# Side-chain changes in a nanobody against a barstar domain-containing protein

The target is a barstar (barnase inhibitor) domain-containing protein from Bacteroidota.

Target sequence: MWSDSLYYLNIFHDEELSVHHNTTELIDFLKTIPELKQTGNFTFSNSSQFSIAIDLILLYTRHLNSWNDNDTDQSKTNLIAIVCTKDNLENFERLKRIFIKIAAFVNWKLEDEHTDDGIENYIIWSPG

Starting nanobody, numbered sequentially along the chain: QVQLVESGGGLVQAGGSLRLSCAASGFTFPPTRMWWYRQAPGKEREWVAAIRVIDDETWYADSVKGRFTISRDNAKNTVYLQMNSLKPEDTAVYYCNVFILNRTVGRKHYWGQGTQVTVSA

In silico complex, binder last:
């Protein structure tokens, strides 16, 4: 269920998920982002210094909508999936700055699965 | 099967207190984050408080900061919302939410049925 209170965002190169990044290098980069804290082997959440909830996971999968074949190669990441809180425009701009930094690092696009006004698979940002 | 059951709502005078409970059961994977949300008539559902399961760190919406406290009981898989200094603007249906993030289930939210809180002037 898409929620009036949550953003569902994705960072990936293409809809076929044909491009991957090295997982360890990506994790090392994510650790440099002060708004994030690693919470598991492939997961990050917001740090204590950041008041907006973020939950982020690194995946290697064949399908955006089905994660039933992830974990086939843990050294590769082709999808970064994010859930974060909606509250106001100022906070959404803060969230976008964080996620664009990540998208730029991997040279991939940032997508909103379902915008507030009903646009599906909206590209917030693309490299280039 | 995941079940979330809220309790503790009711009618209270402004300035009073209530304690909400949410009993959670049926999880195959541990929760990542547990939440209280609320929805007043004619308004969008808004988050109120959150607790992160791995370290019990908490966050609050500005409108309730200093008045509400989220907590949980690890052994009972229960999350609580202590609401003090209640105002008429706190009147809403309060929902428990459990979020699970992992490579197997993806991004899954589970919602309770809600419990009504009514604060009279």
């Amino acid at each position: 269920m898409w929620s009036d209170s949550l953003y569902y965002l994705n960072i990936f190169h293409d809809e076929e998920l044909s491009v991957h990044h090295n997982t360890t290098e990506l994790i090392d980069f994510l650790k440099t982002i002060p708004e994030l804290k690693q919470t598991g082997n492939f997961t990050f959440s917001n740090s204590s210094q950041f008041s907006i909830a973020i939950d982020l996971i690194l995946l290697y999968t064949r399908h955006l909508n089905s994660w039933n074949d992830n974990d086939t190669d843990q050294s590769k990441t082709n999808l970064i999936a994010i859930v974060c809180t909606k509250d106001n425009l100022e906070n959404f701009e803060r969230l976008k700055r964080i996620f664009i930094k990540i998208a730029a690092f991997v040279n991939w696009k940032l997508e909103d699965e379902h915008t507030d006004d009903g646009i599906e698979n909206y590209i917030i940002w693309s490299p280039g | 099967q995941v079940q979330l059951v809220e309790s503790g709502g009711g009618l209270v005078q402004a300035g009073g207190s209530l304690r909400l409970s949410c009993a959670a059961s049926g999880f195959t994977f541990p929760p990542t984050r547990m939440w209280w949300y609320r929805q007043a008539p004619g308004k969008e559902r808004e988050w109120v408080a959150a607790i992160r399961v791995i370290d019990d760190e908490t966050w609050y919406a500005d409108s309730v900061k200093g008045r509400f406290t989220i907590s949980r009981d690890n052994a009972k898989n229960t999350v609580y919302l202590q609401m003090n200094s209640l105002k008429p603007e706190d009147t809403a249906v309060y929902y428990c939410n459990v979020f699970i993030l992992n490579r197997t289930v993806g991004r899954k939210h589970y919602w309770g049925q809600g419990t009504q809180v009514t604060v009279s002037a």

All structures and binding outcomes here are computed predictions, not measurements.

## L101F

The nanobody's Leu101, in CDR3, rests against the target's Asp55, Leu56 and Ile57. For predicted binding, is L101F one to keep or toss?

Either: the prediction hardly moves, and the starting design remains the reference. Phenylalanine also reaches the target's Trp67, Ala81 and Val83, but the nanobody's Arg107 loses hydrogen bonds to target Leu9 and Asn10. Gain and loss may cancel.

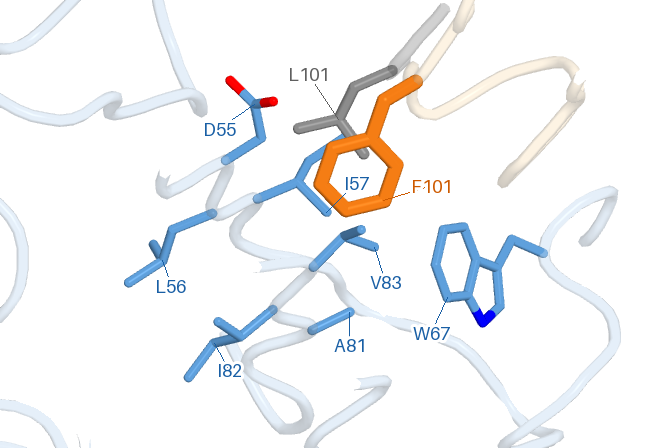
L101F beside target Asp55, Ile57, Trp67 and Val83, with the old side chain gray, the new one orange and target residues blue. In every panel, a dashed line is a polar contact in that particular model; some don't hold up in repeat predictions, and the text doesn't count them.

## R103P

Arg103 in CDR3 lies against the target's Phe42, Ile57, Leu59 and Asn70, and its backbone hydrogen-bonds to Asn70. How would R103P change the interaction?

It is predicted to strengthen it, and this variant becomes the reference. Proline gives up Phe42 and the hydrogen bond but retains the other packing. Its ring restricts the backbone, which may hold the loop in a suitable shape.

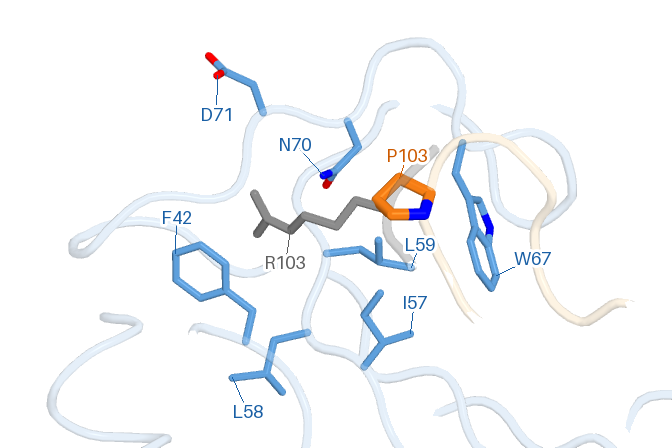
R103P with target Phe42, Ile57, Leu59 and Asn70.

## R52T

Arg52 in CDR2 touches the target's Thr39 and Ser45 and hydrogen-bonds to the backbone of Asn46, but sits near the like-charged Lys37. Is the predicted effect of R52T positive, negative or null?

Negative, so arginine stays. Threonine makes no lasting contact, although the nanobody's Glu57 gains a salt bridge to target Lys37. Arginine's reach seems to be worth the repulsion.

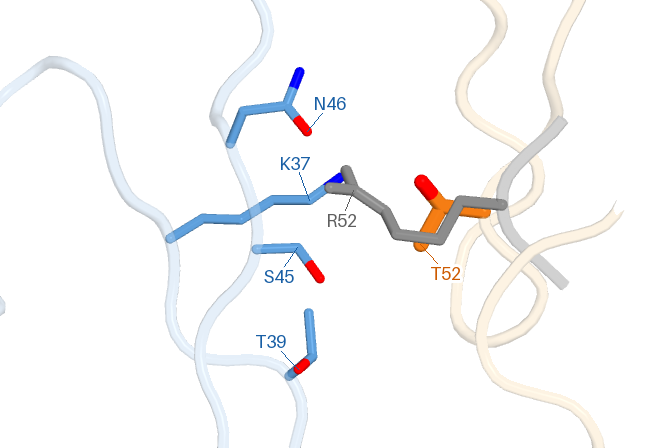
R52T with target Lys37, Thr39, Ser45 and Asn46.

## L101F alongside Pro103

In the reference, Leu101 still touches the target's Asp55, Leu56 and Ile57. Is L101F now expected to give a stronger binder or a weaker one?

A much weaker one, and it is dropped. The ring makes the same extra contacts and costs Arg107 the same hydrogen bonds, but now Pro103 also leaves target Asn70. Perhaps the stiffer loop absorbs the bulk less easily.

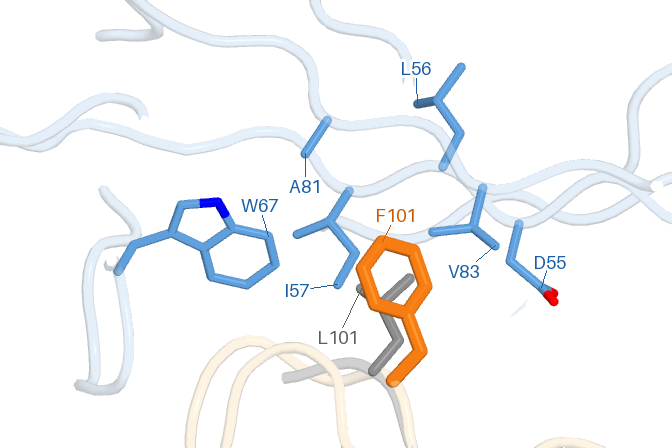
L101F with target Asp55, Ile57, Trp67, Ala81 and Val83.

## T104V

Thr104 in CDR3 only grazes the target's Asn68. What affinity change is expected from T104V?

None to speak of, so the reference stands. Valine swaps a hydroxyl for a methyl and brushes the same residue, suggesting that the hydroxyl contributes little.

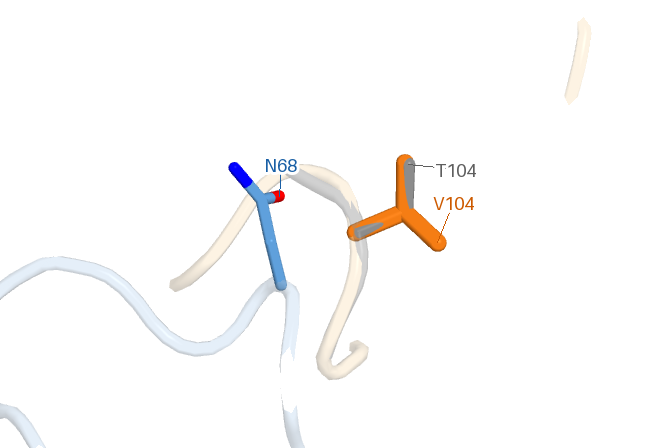
T104V with target Asn68.

## R33N

Arg33 in CDR1 forms a salt bridge with the target's Asp55, hydrogen-bonds to its Asn46 and Ile54 backbone, and leans on its Ala53. Keep or toss R33N?

Toss; predicted binding worsens. Asparagine manages only a hydrogen bond to target Asp55, and a new bond from the nanobody's Glu57 to the target's Ser48 backbone does not compensate. A short, neutral side chain apparently cannot span arginine's partners.

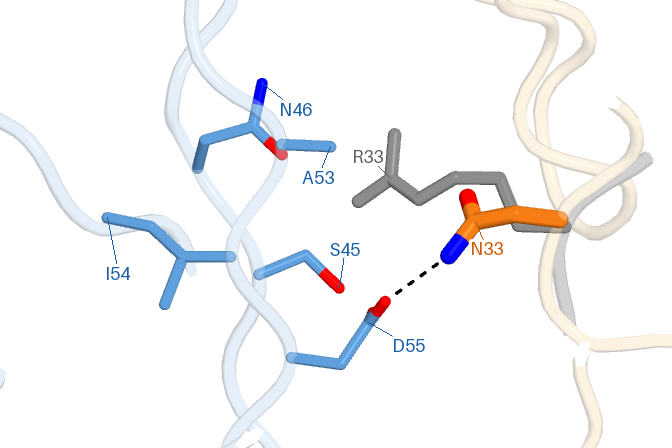
R33N with target Asn46, Ala53, Ile54 and Asp55.

## R107S

Arg107 in CDR3 lies against the target's Tyr8, Trp67 and Val83, hydrogen-bonds to Asn10 and the backbones of Leu9 and Ile82, and pairs with Glu113. How would R107S change the interaction?

It is predicted to weaken it greatly, and arginine stays. The variant cannot be placed reliably on the target, so its contacts are unknown. Serine lacks both length and charge, and probably leaves the complex without an anchor.

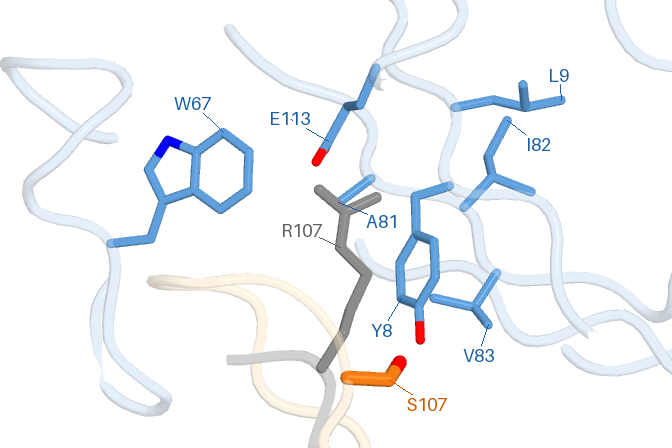
R107S with target Tyr8, Leu9, Trp67, Ile82, Val83 and Glu113.

## L101Y

Back in CDR3, Leu101 meets the target's Asp55, Leu56 and Ile57. Is the computed effect of L101Y positive, negative or null?

Strongly negative, so leucine stays. Tyrosine adds packing on the target's Trp67 and Val83 and hydrogen bonds to its Ala81 and Ile82 backbones. Yet Arg107 again loses target Leu9 and Asn10, and Pro103 loses target Asn70. The ring seems to make its contacts at its neighbors' expense.

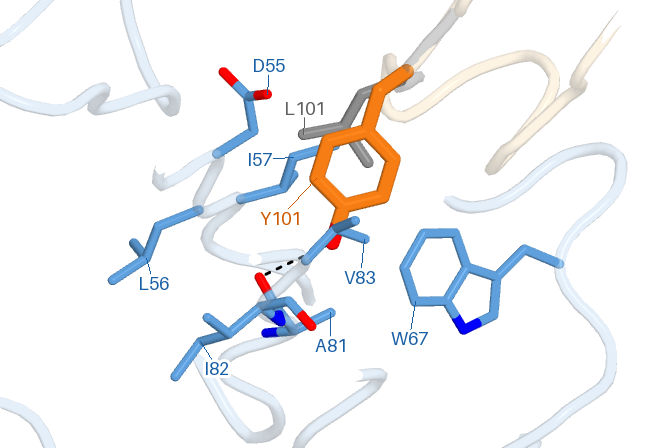
L101Y with target Ile57, Trp67, Ala81, Ile82 and Val83.

## E57D

Glu57 in CDR2 touches the target's Ser48. Is the E57D variant predicted to bind more strongly than the reference, or more weakly?

Neither; it comes out about equal and is not carried forward. Aspartate keeps the charge and trades the packing for a hydrogen bond to that serine, evidently an even exchange.

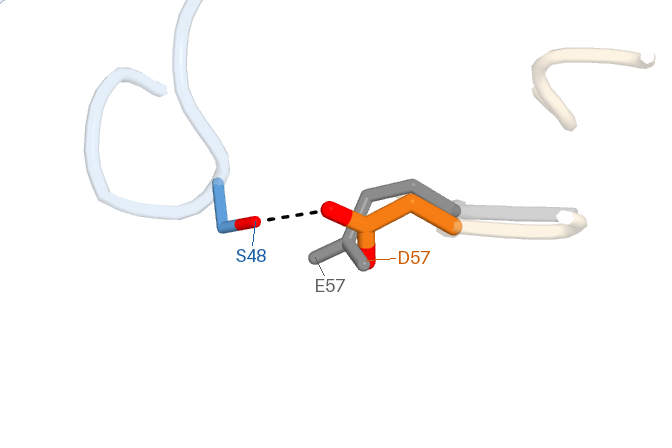
E57D with target Ser48.

## N102V

Asn102 in CDR3 makes only glancing contact with the target's Ile57 and Trp67. What is the expected affinity change for N102V?

A large decrease, so asparagine stays. Valine still skims target Ile57, and such faint contacts do not explain the loss. Nearby, Pro103 leaves target Asn70 while Thr104 meets target Asp69, hinting that the branched side chain reshapes the loop.

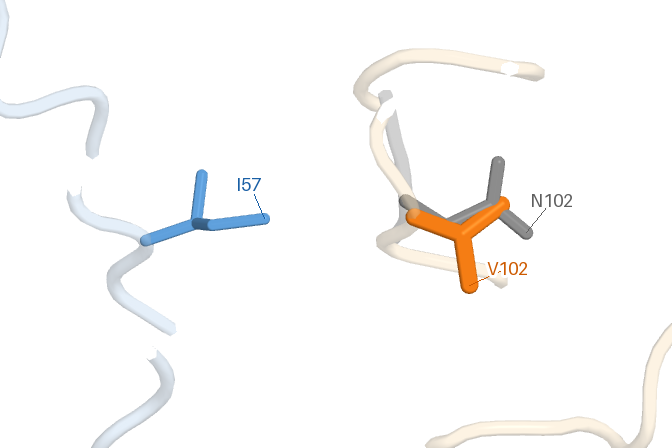
N102V with target Ile57.

## R33L

Arg33 in CDR1 still links the target's Asn46, Ala53, Ile54 and Asp55. Keep or toss R33L?

Toss; predicted binding falls sharply. Leucine merely rests against target Asp55, and new contacts from the nanobody's Thr32, Trp35 and Phe99 do not rescue it. Asparagine could at least hydrogen-bond to that carboxylate, which may be why it fares less badly.

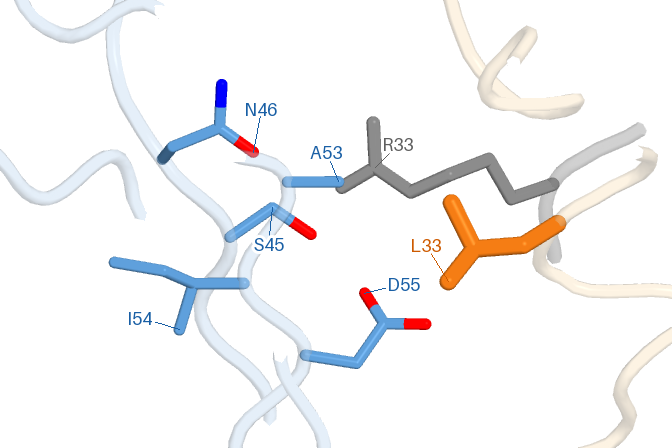
R33L with target Asn46, Ala53, Ile54 and Asp55.

## P103T

Pro103 in CDR3 sits against the target's Ile57, Leu59 and Asn70. How would P103T change the interaction?

It is expected to weaken it, so proline stays. Of those partners, threonine retains only Leu59. Since arginine also does worse here, proline's advantage plausibly lies in its compact fit and constrained backbone.

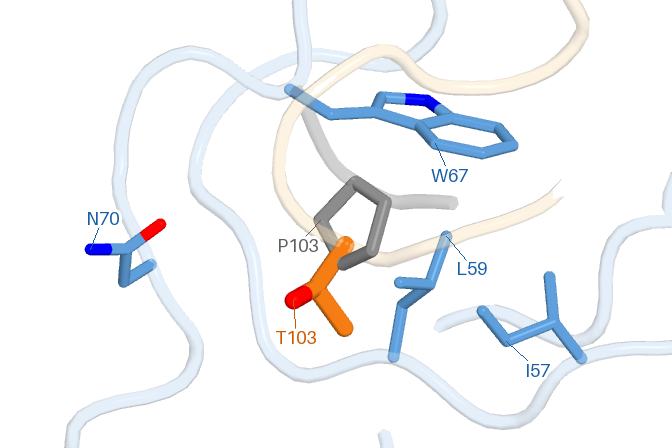
P103T with target Ile57, Leu59 and Asn70.

## H109Y

His109 in CDR3 contacts the target's Leu6. Is the predicted effect of H109Y positive, negative or null?

Essentially null, and the reference holds. Tyrosine extends to the target's Ser3 and Ser5, while the nanobody's Arg33 and Arg52 gain hydrogen bonds to target Ser45. Why these additions bring no benefit is unclear.

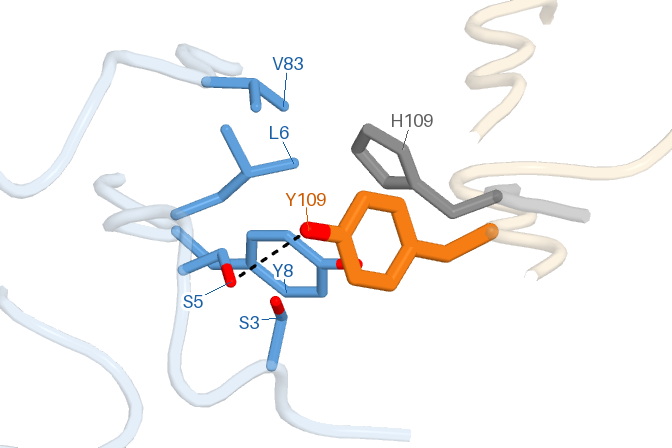
H109Y with target Ser3, Ser5 and Leu6.

## H109N

H109N puts a smaller, polar side chain in place of the same histidine, beside target Leu6. Is this a stronger predicted binder or a weaker one?

A stronger one, and it becomes the reference. Asparagine only brushes the target's Trp2, Ser5, Leu6 and Tyr8. The nanobody's Phe99 gains target Leu6 and loses target Asp55, and Trp59 loses a hydrogen bond to target Phe50. The bonds to target Ser45 appear, but they do with tyrosine too, so the contacts offer no clear explanation.

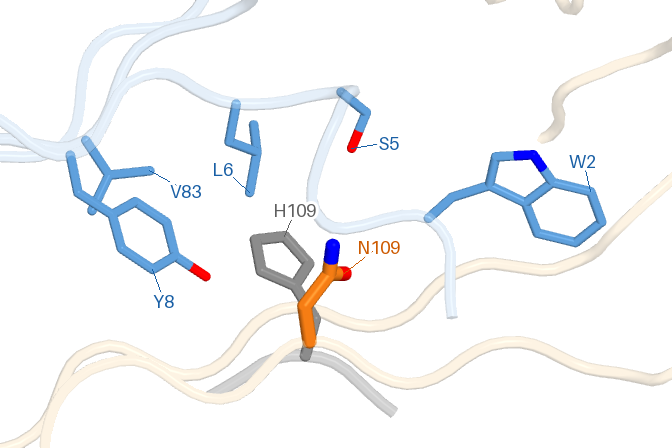
H109N with target Trp2, Ser5, Leu6 and Tyr8.

## L101F alongside Pro103 and Asn109

Leu101 now touches the target's Trp67 as well as its Asp55, Leu56 and Ile57. What affinity change is expected from L101F here?

Next to none, so leucine stays. The ring adds target Ala81 and Val83, and the nanobody's Trp59 regains its bond to target Phe50, but Arg107 loses its bonds to target Leu9, Asn10 and Ile82. Pro103 keeps its contacts this time, which may limit the cost.

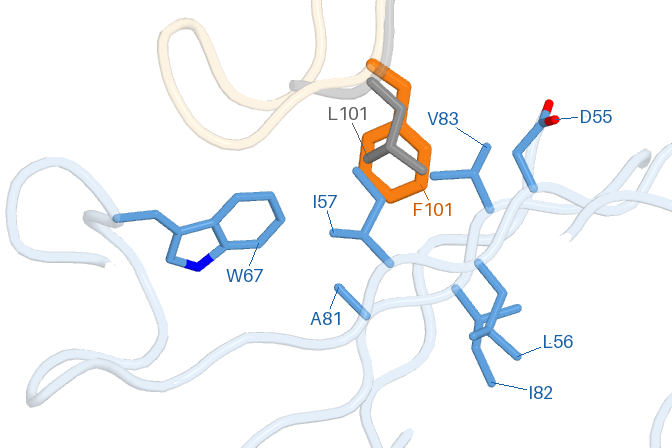
L101F with target Ile57, Trp67, Ala81, Ile82 and Val83.

## F99L

Phe99 in CDR3 lies against the target's Leu6 and Val83. Keep or toss F99L?

Keep; predicted binding improves, making this the reference. Leucine holds both contacts and adds target Asp55. The nanobody's Trp35, Arg52 and Trp59 pick up the target's Leu6, Thr39 and Asn46 respectively, though Leu101 loses target Leu56. A smaller hydrophobic side chain may let the surfaces settle together better.

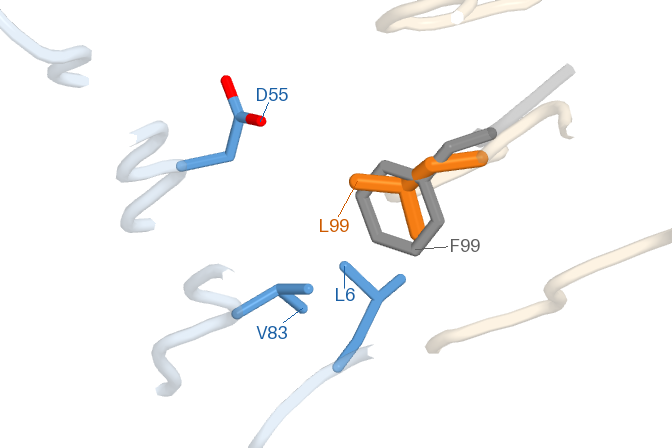
F99L with target Leu6, Asp55 and Val83.

## What this target wants

The best design carries R103P, H109N and F99L. Its interface is modelled with confidence, and it is predicted to bind far better than the starting nanobody.

Final sequence: QVQLVESGGGLVQAGGSLRLSCAASGFTFPPTRMWWYRQAPGKEREWVAAIRVIDDETWYADSVKGRFTISRDNAKNTVYLQMNSLKPEDTAVYYCNVLILNPTVGRKNYWGQGTQVTVSA

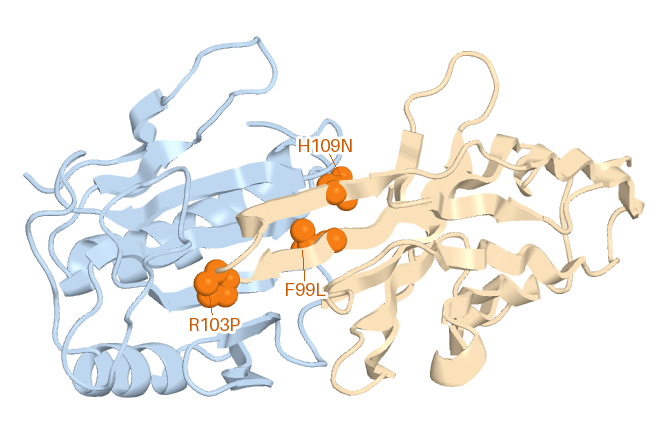
The final complex, with the target pale blue, the nanobody pale orange and the side chains that differ from the start as orange spheres.

The predictions favor long, positively charged side chains at three nanobody positions: Arg107 for the target's Glu113 and nearby hydrogen-bond partners, Arg33 for its Asp55, and Arg52 for its Ser45 and Asn46. Every shorter replacement tried at these positions lowers predicted binding.

Against the target's Leu6, Ile57, Leu59 and Val83, they favor modest hydrophobic side chains in CDR3: Leu99, Leu101 and Pro103. The nanobody's Asn102 is worth retaining despite its faint contacts. So is the small, polar Asn109, which in the final model hydrogen-bonds to the target's Ser3 and Ser5. Nanobody positions 57 and 104 tolerate the conservative changes tried.

The predictions argue against valine at 102, threonine at 103 and aromatic rings at 101. Those rings add contacts but always cost Arg107 hydrogen bonds, and modelled binding at best breaks even.